The target was an acyl-CoA thioester hydrolase, an enzyme that cleaves acyl-CoA into a free acid and coenzyme A. Its binding site comprised a β-strand and the loops and helix beside it.

Target sequence: MPNEKPITDTYAWLLPTPHIMKWSVTPEQIDHYNHVNNVAYVSQLERVSWSHSMSLGLTIEIYQQLDRGMAISKHEIEYHAAALLGDNLLCATWIIECDRRLKLSRKFQFIRESDGVTVLTARTDFVCIALSSGKPKRMPEPFRDIYGKACLPSA

Starting sequence of the 76-residue minibinder: MRKVLEIRRRDGTYILRLVREGDAPLEAELIAPNGRRMRIIFNPSLEVEWRKFFVRAALRAFGFSDEEIDRVLRAA

Predicted structure:
């Protein structure tokens, strides 16, 4: 314990207070060329987003009760390095924009645990929708409050 | 070099925007008929073969077959 630093202090995160999930790359996530494929990375962006929302108290049951969800409208991904089978990635997300109406944006950074190299950075834009129709609909109060408070201050 | 391709598929028209320096991809953006999009950007330190691989993988993530990907990239 005395010799261990928190993950938030050990690695060069782009922003303060990341929400972090560890991801151990498995054989099913590797393509013919022994590379982690883009589908696996995109899936992990979505998984860490869910992990963060749930940690803030926005569970699937609450989304269903409110008839609201956050649908992805855009991914923007910058690849810095490749990851291989057996790598452990520390997958971080932050909420960087929330207009408290329709739109939420996340920043991401995946760092390879073994050497601290950033494998990717990304941004995902979301639009609030009614789950029943799939159409855009204003954020209900719990979304505005929770996502709004979790959003990092603008620079 | 910047290229924009319109790709007709069963569910509508996709737009691929591809930016390259020589044979090396720098950026790619794929826009689905429903307006959903994915933009990928490559750090110059990433080897060109990895960049080419990720362009193909992005198209595959939107459900393009290998035959469709080959045809699209041949036209780009």
């Amino acid at each position: 314990m005395p010799n261990e630093k928190p993950i938030t202090d050990t690695y060069a995160w782009l922003l303060p207070t990341p929400h972090i999930m560890k991801w151990s790359v498995t054989p099913e996530q590797i393509d013919h060329y022994n590379h982690v494929n883009n589908v696996a990375y995109v899936s992990q962006l979505e998984r860490v987003s869910w992990s963060h929302s749930m940690s803030l108290g926005l569970t699937i049951e609450i989304y269903q009760q409110l008839d609201r969800g956050m649908a992805i409208s855009k991914h923007e991904i910058e690849y810095h390095a490749a990851a291989l089978l057996g790598d452990n990635l520390l997958c971080a997300t932050w909420i960087i924009e929330c207009d408290r109406r329709l739109k939420l944006s996340r920043k991401f950074q995946f760092i390879r645990e073994s050497d601290g190299v950033t494998v990717l950075t990304a941004r995902t834009d979301f639009v609030c929708i009614a789950l029943s129709s799939g159409k855009p609909k204003r954020m209900p109060e719990p979304f505005r409050d929770i996502y709004g408070k979790a959003c990092l201050p603008s620079a | 070099m910047r290229k924009v391709l319109e790709i007709r598929r069963r569910d509508g028209t996709y737009i691929l925007r591809l930016v390259r320096e020589g044979d090396a991809p720098l950026e790619a953006e794929l826009i689905a008929p429903n307006g959903r999009r994915m933009r990928i950007i490559f750090n110059p330190s990433l080897e060109v073969e990895w960049r080419k691989f990720f362009v193909r993988a992005a198209l595959r993530a939107f459900g393009f077959s290998d035959e469709e990907i080959d045809r699209v990239l041949r036209a780009a």

The target strand ran from Ile72 to Tyr79, and the binder's fourth strand paired with it through backbone hydrogen bonds from Arg37, Arg39 and Ile41. The binder's next loop lay against target residues Tyr79 to Ala81, while its first helix faced a patch that included target residues Asp31, Tyr33, His35 and Asn38.

All structures and binding outcomes described here were computed, and none was measured. Each trial altered the best design so far, called the parent, and was compared with it. Every change was made in the binder.

## Trial 1: Met38Glu and Arg39Glu

For Met38Glu with Arg39Glu, the predicted binding verdict was strongly unfavorable. In the parent strand, Met38 had rested on target His75, and Arg39 had formed a salt bridge with target Glu76. The variant could not be placed reliably. Two new carboxylates near Glu76 may have caused repulsion, although neither change was tested alone.

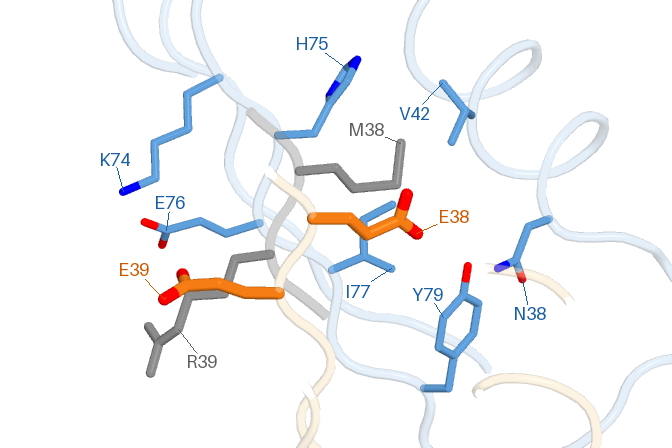
Met38Glu and Arg39Glu near target His75 and Glu76, with old side chains in gray, new ones in orange and target residues in blue. Only one of the repeated predictions is pictured each time, with dashes for its possible hydrogen bonds; the description keeps to bonds found in a majority of the models.

## Trial 2: Leu46Asp

When Leu46Asp was applied, binding was expected to weaken greatly. This loop leucine had lain against target Tyr79 and Ala81, and no dependable complex emerged without it. Burying a charge against these largely nonpolar groups was probably costly.

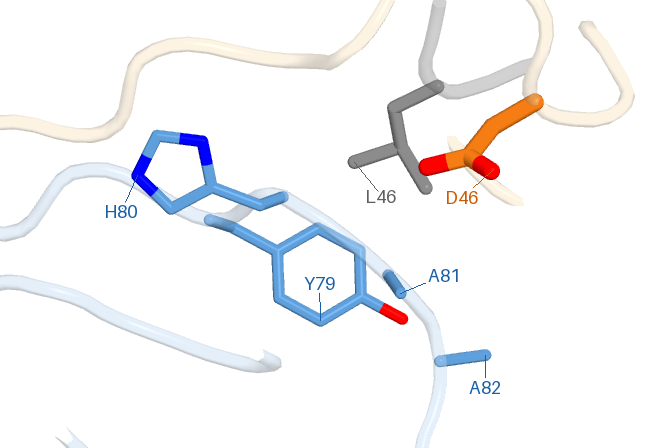
Leu46Asp beside target Tyr79, His80, Ala81 and Ala82.

## Trial 3: Gly35His

Predicted affinity after Gly35His stood above that of the parent. Both residues, on the fourth strand, only grazed target Ser73, so local contacts did not explain the gain. Elsewhere, binder Glu49 met target Tyr33 and binder Trp50 hydrogen-bonded to target Asp31, although binder Arg37 approached the like charge of target Lys74. The change was carried forward.

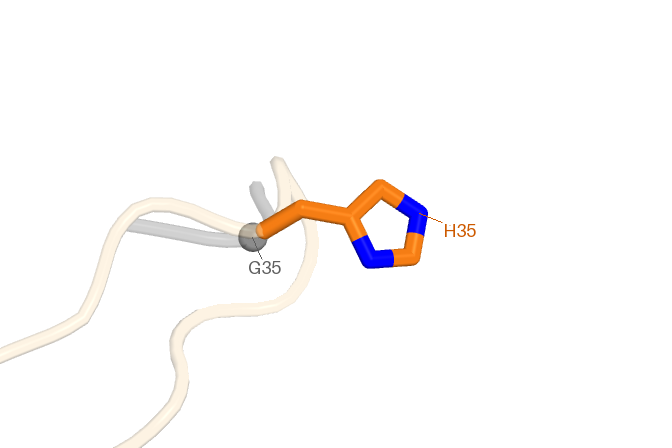
Gly35His, with no target residue close enough to be drawn.

## Trial 4: Phe42Pro

The computed verdict on Phe42Pro was unfavorable. Phenylalanine had leaned on target Tyr79, which proline scarcely reached, and binder Leu46 lost its contact with that ring too. Proline lacks a backbone amide hydrogen and may also have distorted the strand.

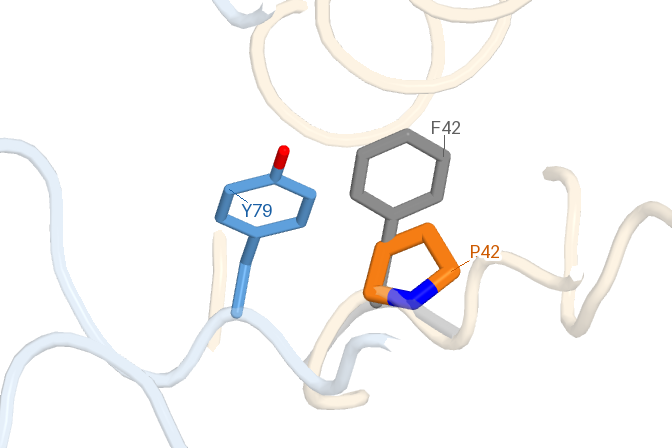
Phe42Pro beside target Tyr79.

## Trial 5: Phe42Tyr and Leu46Phe

With Phe42Tyr and Leu46Phe, the hold on the target was predicted to weaken sharply. Both original residues had touched target Tyr79, and Leu46 had also met target Ala81. The variant's position was uncertain. Crowding around Tyr79 was plausible, but could not be assigned to either change.

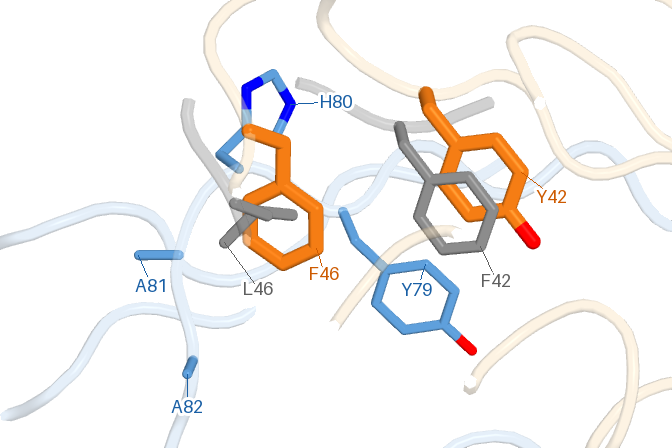
Phe42Tyr and Leu46Phe near target residues Tyr79 to Ala82.

## Trial 6: Ile40Gly and Ile41Met

Modelled affinity after Ile40Gly and Ile41Met fell far below the parent's. Ile40 had contacted target Tyr79, while Ile41 had touched target Glu76 and Glu78 and bonded to the target backbone at Ile77 and Tyr79. No trustworthy arrangement was found for the variant. Glycine offers no side chain and favors strands poorly, so it may have loosened the pairing.

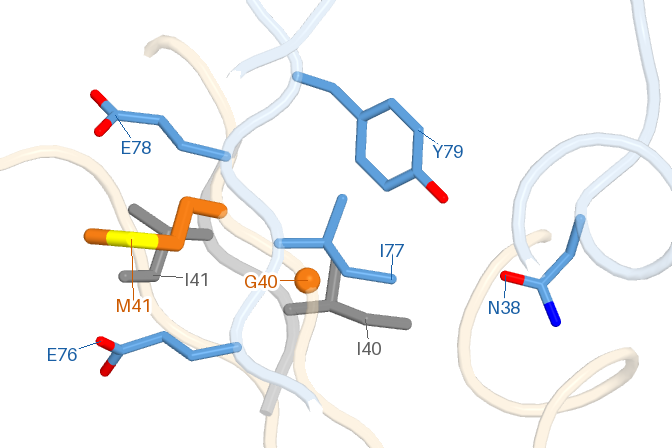
Ile40Gly and Ile41Met laid onto the parent's pose, near target residues Glu76 to Tyr79.

## Trial 7: Ile41Phe

For Ile41Phe, the binding prediction was unfavorable. Phenylalanine kept the backbone bonds and the contact with target Glu78, but lost that with target Glu76. The binder's links from Glu49 to target Tyr33 and from Trp50 to target Asp31 also disappeared, suggesting that the rigid ring had shifted the fit.

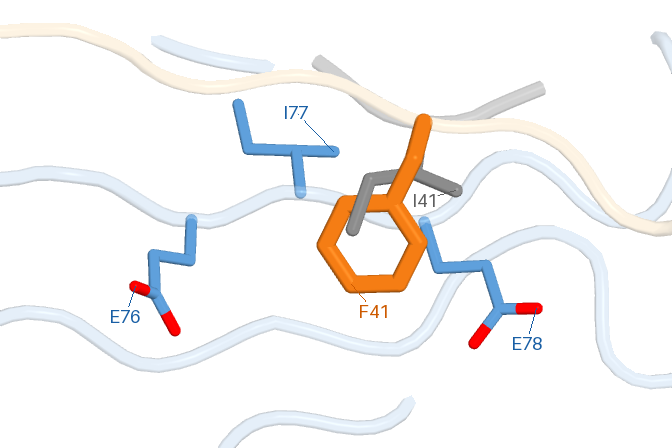
Ile41Phe opposite target Glu76, Ile77 and Glu78.

## Trial 8: Glu29Trp

Once Glu29Trp was introduced, binding was expected to weaken severely. Glu29, on the binder's third strand, had only brushed target Lys74, and the variant had no reliable placement. So slight a contact did not explain the loss, though longer-range charge attraction or the binder's own fold may have suffered.

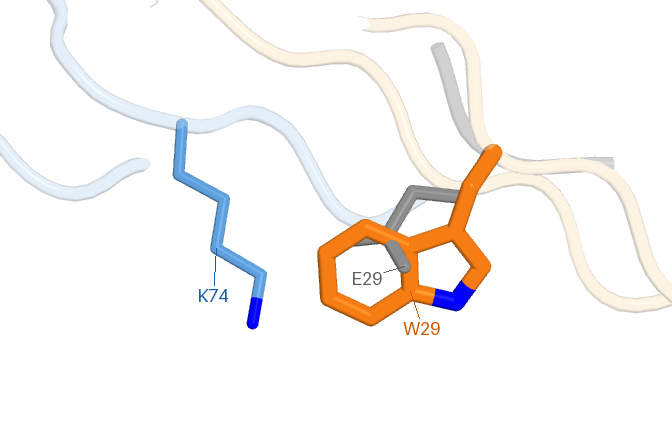
Glu29Trp near target Lys74.

## Trial 9: Phe54Ala

Computed affinity after Phe54Ala exceeded that of the parent. This helix phenylalanine had contacted target Asn37, Asn38, Tyr41 and Tyr79, whereas alanine hardly reached Asn38. However, binder Trp50 left target Tyr33, met target Tyr79 and hydrogen-bonded to the backbone of target Val36. Removing one ring apparently let another settle more favorably. The change was kept.

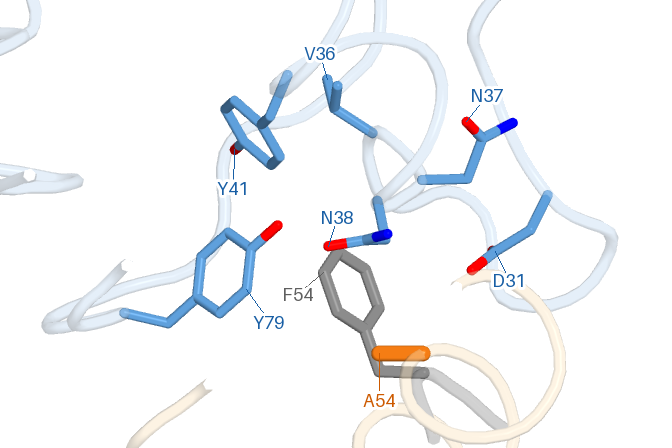
Phe54Ala among target Val36, Asn37, Asn38, Tyr41 and Tyr79.

## Trial 10: Ile41Tyr and Asn43Phe

Taking Ile41Tyr and Asn43Phe together, the predicted verdict was unfavorable. Tyr41 added packing and a hydrogen bond with target Glu76. In the binder's loop, Phe43 touched target Glu78 and His80, but lacked asparagine's hydrogen bond to the His80 backbone. That loss, or the bulk of the rings, may have outweighed the added contacts.

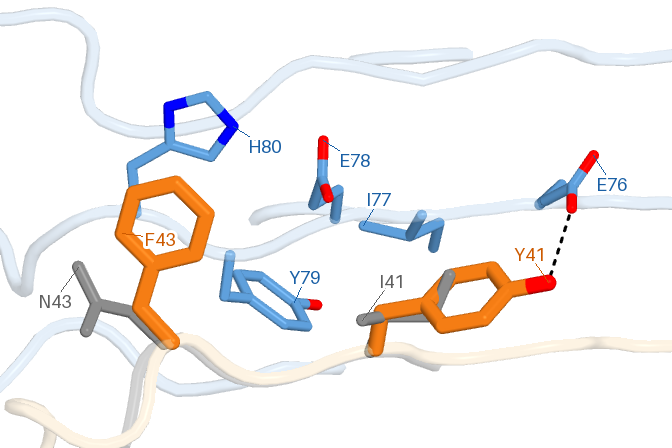
Ile41Tyr and Asn43Phe along target residues Glu76 to His80.

## Trial 11: Arg37Glu

When Arg37Glu was applied, association was predicted to weaken greatly. Glutamate preserved the backbone bonds to target Ser73 and His75 and the packing against target Lys74, and even added a salt bridge to that lysine. The contacts did not account for the result, a reminder that complementary charges do not guarantee improvement.

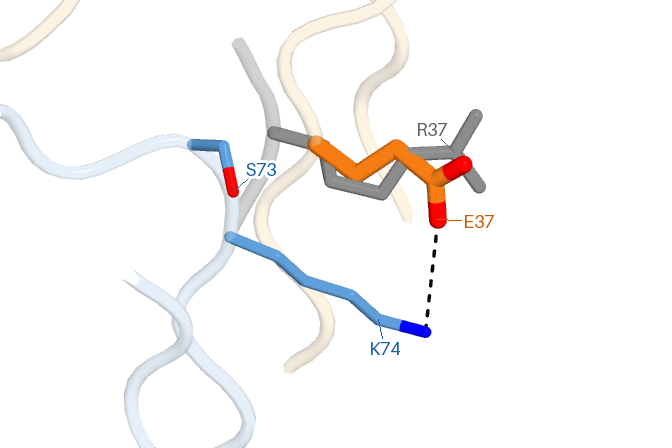
Arg37Glu beside target Ser73 and Lys74.

## Trial 12: Ile40Trp

Predicted affinity after Ile40Trp stood below the parent's. Isoleucine had sat against target Tyr79, but tryptophan made only glancing contact with target Asn38, Ile77 and Tyr79. The backbone of binder Ala54 gained a hydrogen bond to target Asn38, while binder Trp50 lost its bond to target Val36. The indole was probably too large to fit snugly.

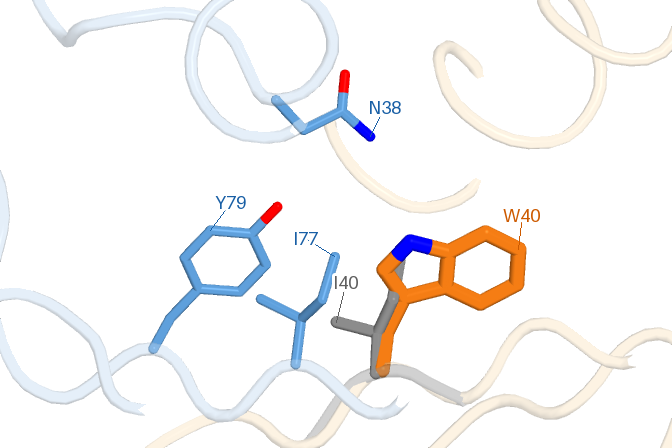
Ile40Trp near target Asn38, Ile77 and Tyr79.

## Trial 13: Met38Gln and Leu46Tyr

The modelled verdict on Met38Gln with Leu46Tyr was strongly unfavorable. Methionine had fitted against target Val42 and His75, which glutamine merely skimmed. Tyr46 retained leucine's partners, added target His80 and hydrogen-bonded to the backbone of target Ala81. Lost nonpolar packing in the strand or excess bulk in the loop could have been responsible.

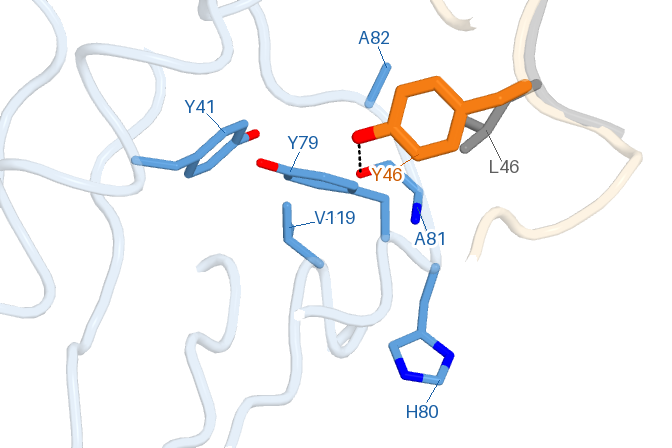
Leu46Tyr beside target residues Tyr79 to Ala82.

## Trial 14: Arg36Leu

With Arg36Leu, binding was expected to weaken. This strand arginine had scarcely met target Ile72 and Ser73, whereas leucine lay against both. The closer contact left the decline unexplained.

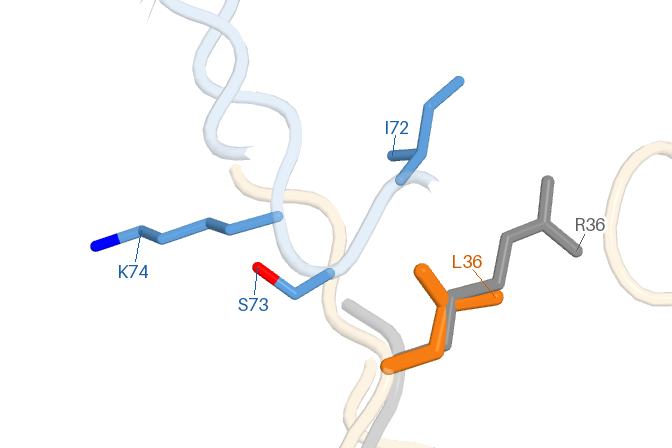
Arg36Leu near target Ile72, Ser73 and Lys74.

## Trial 15: Arg37Ser and Phe53Arg

Modelled affinity after Arg37Ser and Phe53Arg rose above that of the parent. Ser37 kept the backbone pairing but gave up contact with target Lys74. In the binder's helix, Phe53 had touched target Asp31, His32 and Tyr33; arginine stayed against Tyr33 and formed a salt bridge with Asp31. Removing a positive charge near a lysine and adding one near an aspartate could each have helped. Both changes were carried forward.

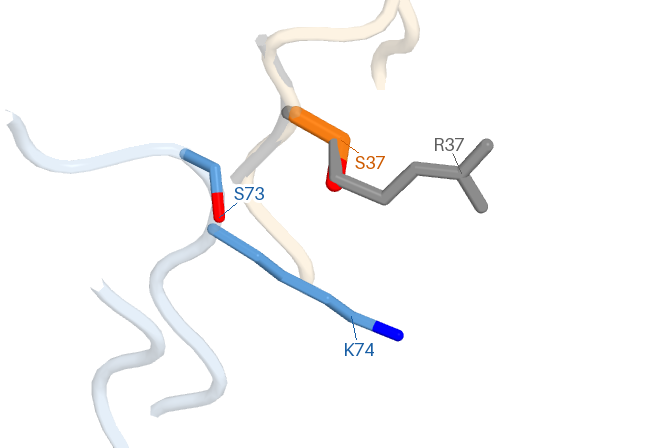
Arg37Ser beside target Ser73 and Lys74.

## Trial 16: Ile40Leu and Ala61Ile

For Ile40Leu with Ala61Ile, the computed binding verdict was favorable. Position 40 exchanged its contact with target Tyr79 for one with target Ile77. In the binder's helix, Ala61 had lacked a steady partner, but isoleucine reached target Val39 and Val42. The pair probably buried more nonpolar surface, although their shares could not be separated. Both were retained.

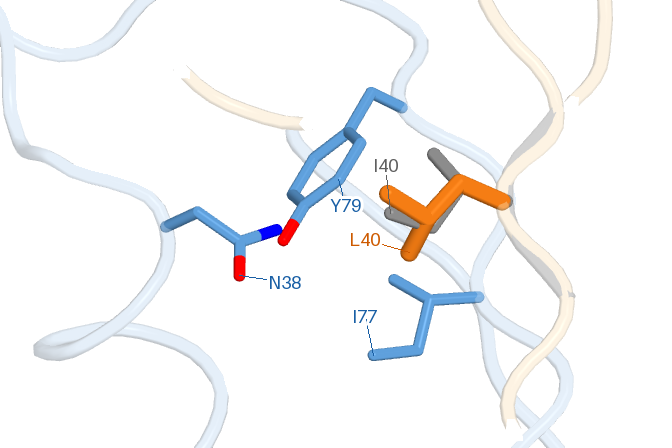
Ile40Leu near target Asn38, Ile77 and Tyr79.

## Trial 17: Arg39Thr and Trp50Tyr

When Arg39Thr and Trp50Tyr were applied, binding was predicted to weaken. Thr39 maintained the backbone bonds and the contact with target Glu76. Tyr50 still touched target His35 and bonded to target Val36, but no longer reached target Tyr41 or Tyr79. The smaller ring may have filled this space less well, though losing arginine's charge could also have mattered.

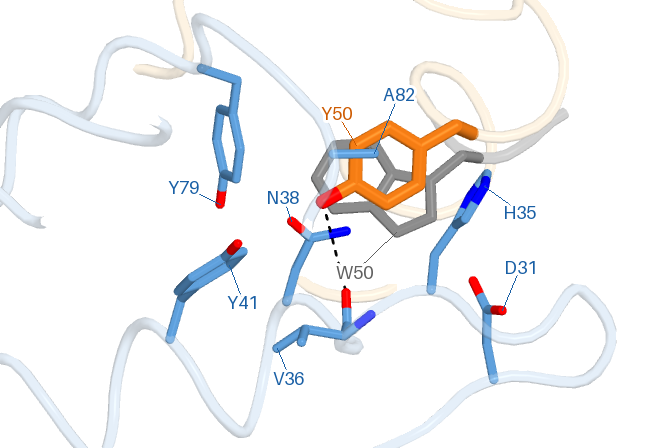
Trp50Tyr among target His35, Val36, Tyr41 and Tyr79.

## Trial 18: Met38Asn and Arg39Lys

Computed affinity after Met38Asn and Arg39Lys lay below the parent's. Lysine preserved arginine's charge and contacts, whereas asparagine lost target Val42 and only grazed target His75. This pointed toward the short, polar residue at position 38, without isolating it.

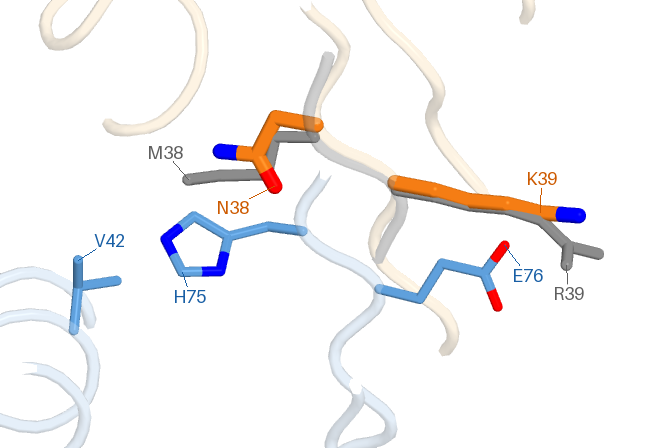
Met38Asn and Arg39Lys near target Val42, His75 and Glu76.

## Trial 19: Ile41Met

The predicted verdict on Ile41Met was neutral, and the parent was retained. Like isoleucine, methionine touched target Glu78 and made backbone bonds to target Ile77 and Tyr79. Its tolerance suggested that glycine had caused the loss in trial 6, although the parent then had been different.

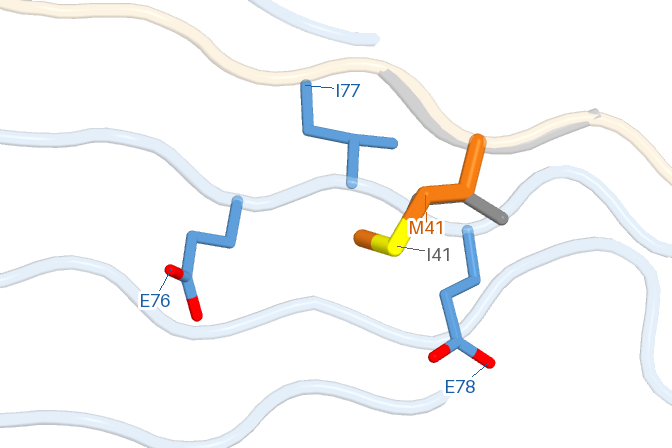
Ile41Met opposite target Glu76, Ile77 and Glu78.

## The resulting design

The best design combined Gly35His, Arg37Ser, Ile40Leu, Phe53Arg, Phe54Ala and Ala61Ile. It was predicted to bind far better than the start, and its interface was modelled with confidence.

Final sequence: MRKVLEIRRRDGTYILRLVREGDAPLEAELIAPNHRSMRLIFNPSLEVEWRKRAVRAALRIFGFSDEEIDRVLRAA

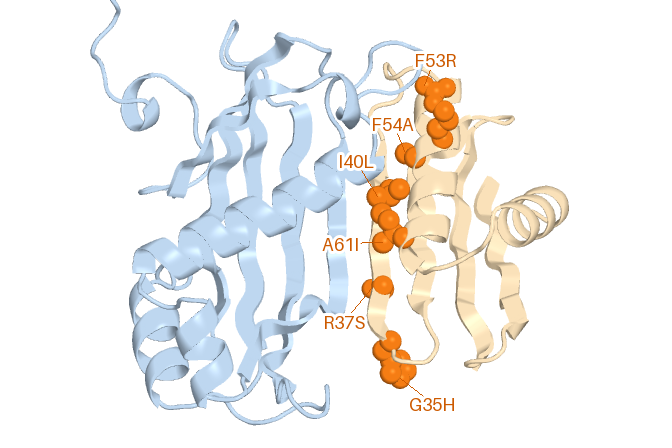
The whole final complex, with the target in pale blue, the binder in pale orange and side chains that differ from the start as orange spheres.

The predictions favored a binder whose backbone at positions 37, 39, 41 and 43 paired with the target strand from Ser73 to Tyr79. Nonpolar binder side chains supported that pairing: Met38 against target Val42 and His75, Leu40 against target Ile77, and Phe42 and Leu46 around target Tyr79. Binder position 41 accepted isoleucine or methionine, while Arg39 lay beside target Glu76 and Asn43 bonded to target His80. Histidine was preferred to glycine at binder position 35, for unclear reasons.

On the binder's helix, the predictions favored tryptophan at 50, with a small residue at 54 that apparently left it room. They also favored arginine at 53 facing target Asp31 and isoleucine at 61 facing target Val39 and Val42, though these were tested only alongside Ser37 and Leu40, respectively.

Single changes argued against acidic residues at binder positions 37 and 46, proline at 42, large rings at 29, 40 and 41, and leucine at 36. Paired changes argued less conclusively against polar residues at 38, glycine at 40 and aromatic residues at 43 or 46. Overall, predicted binding favored an intact strand and side chains sized to their space, and extra contacts alone did not ensure a gain.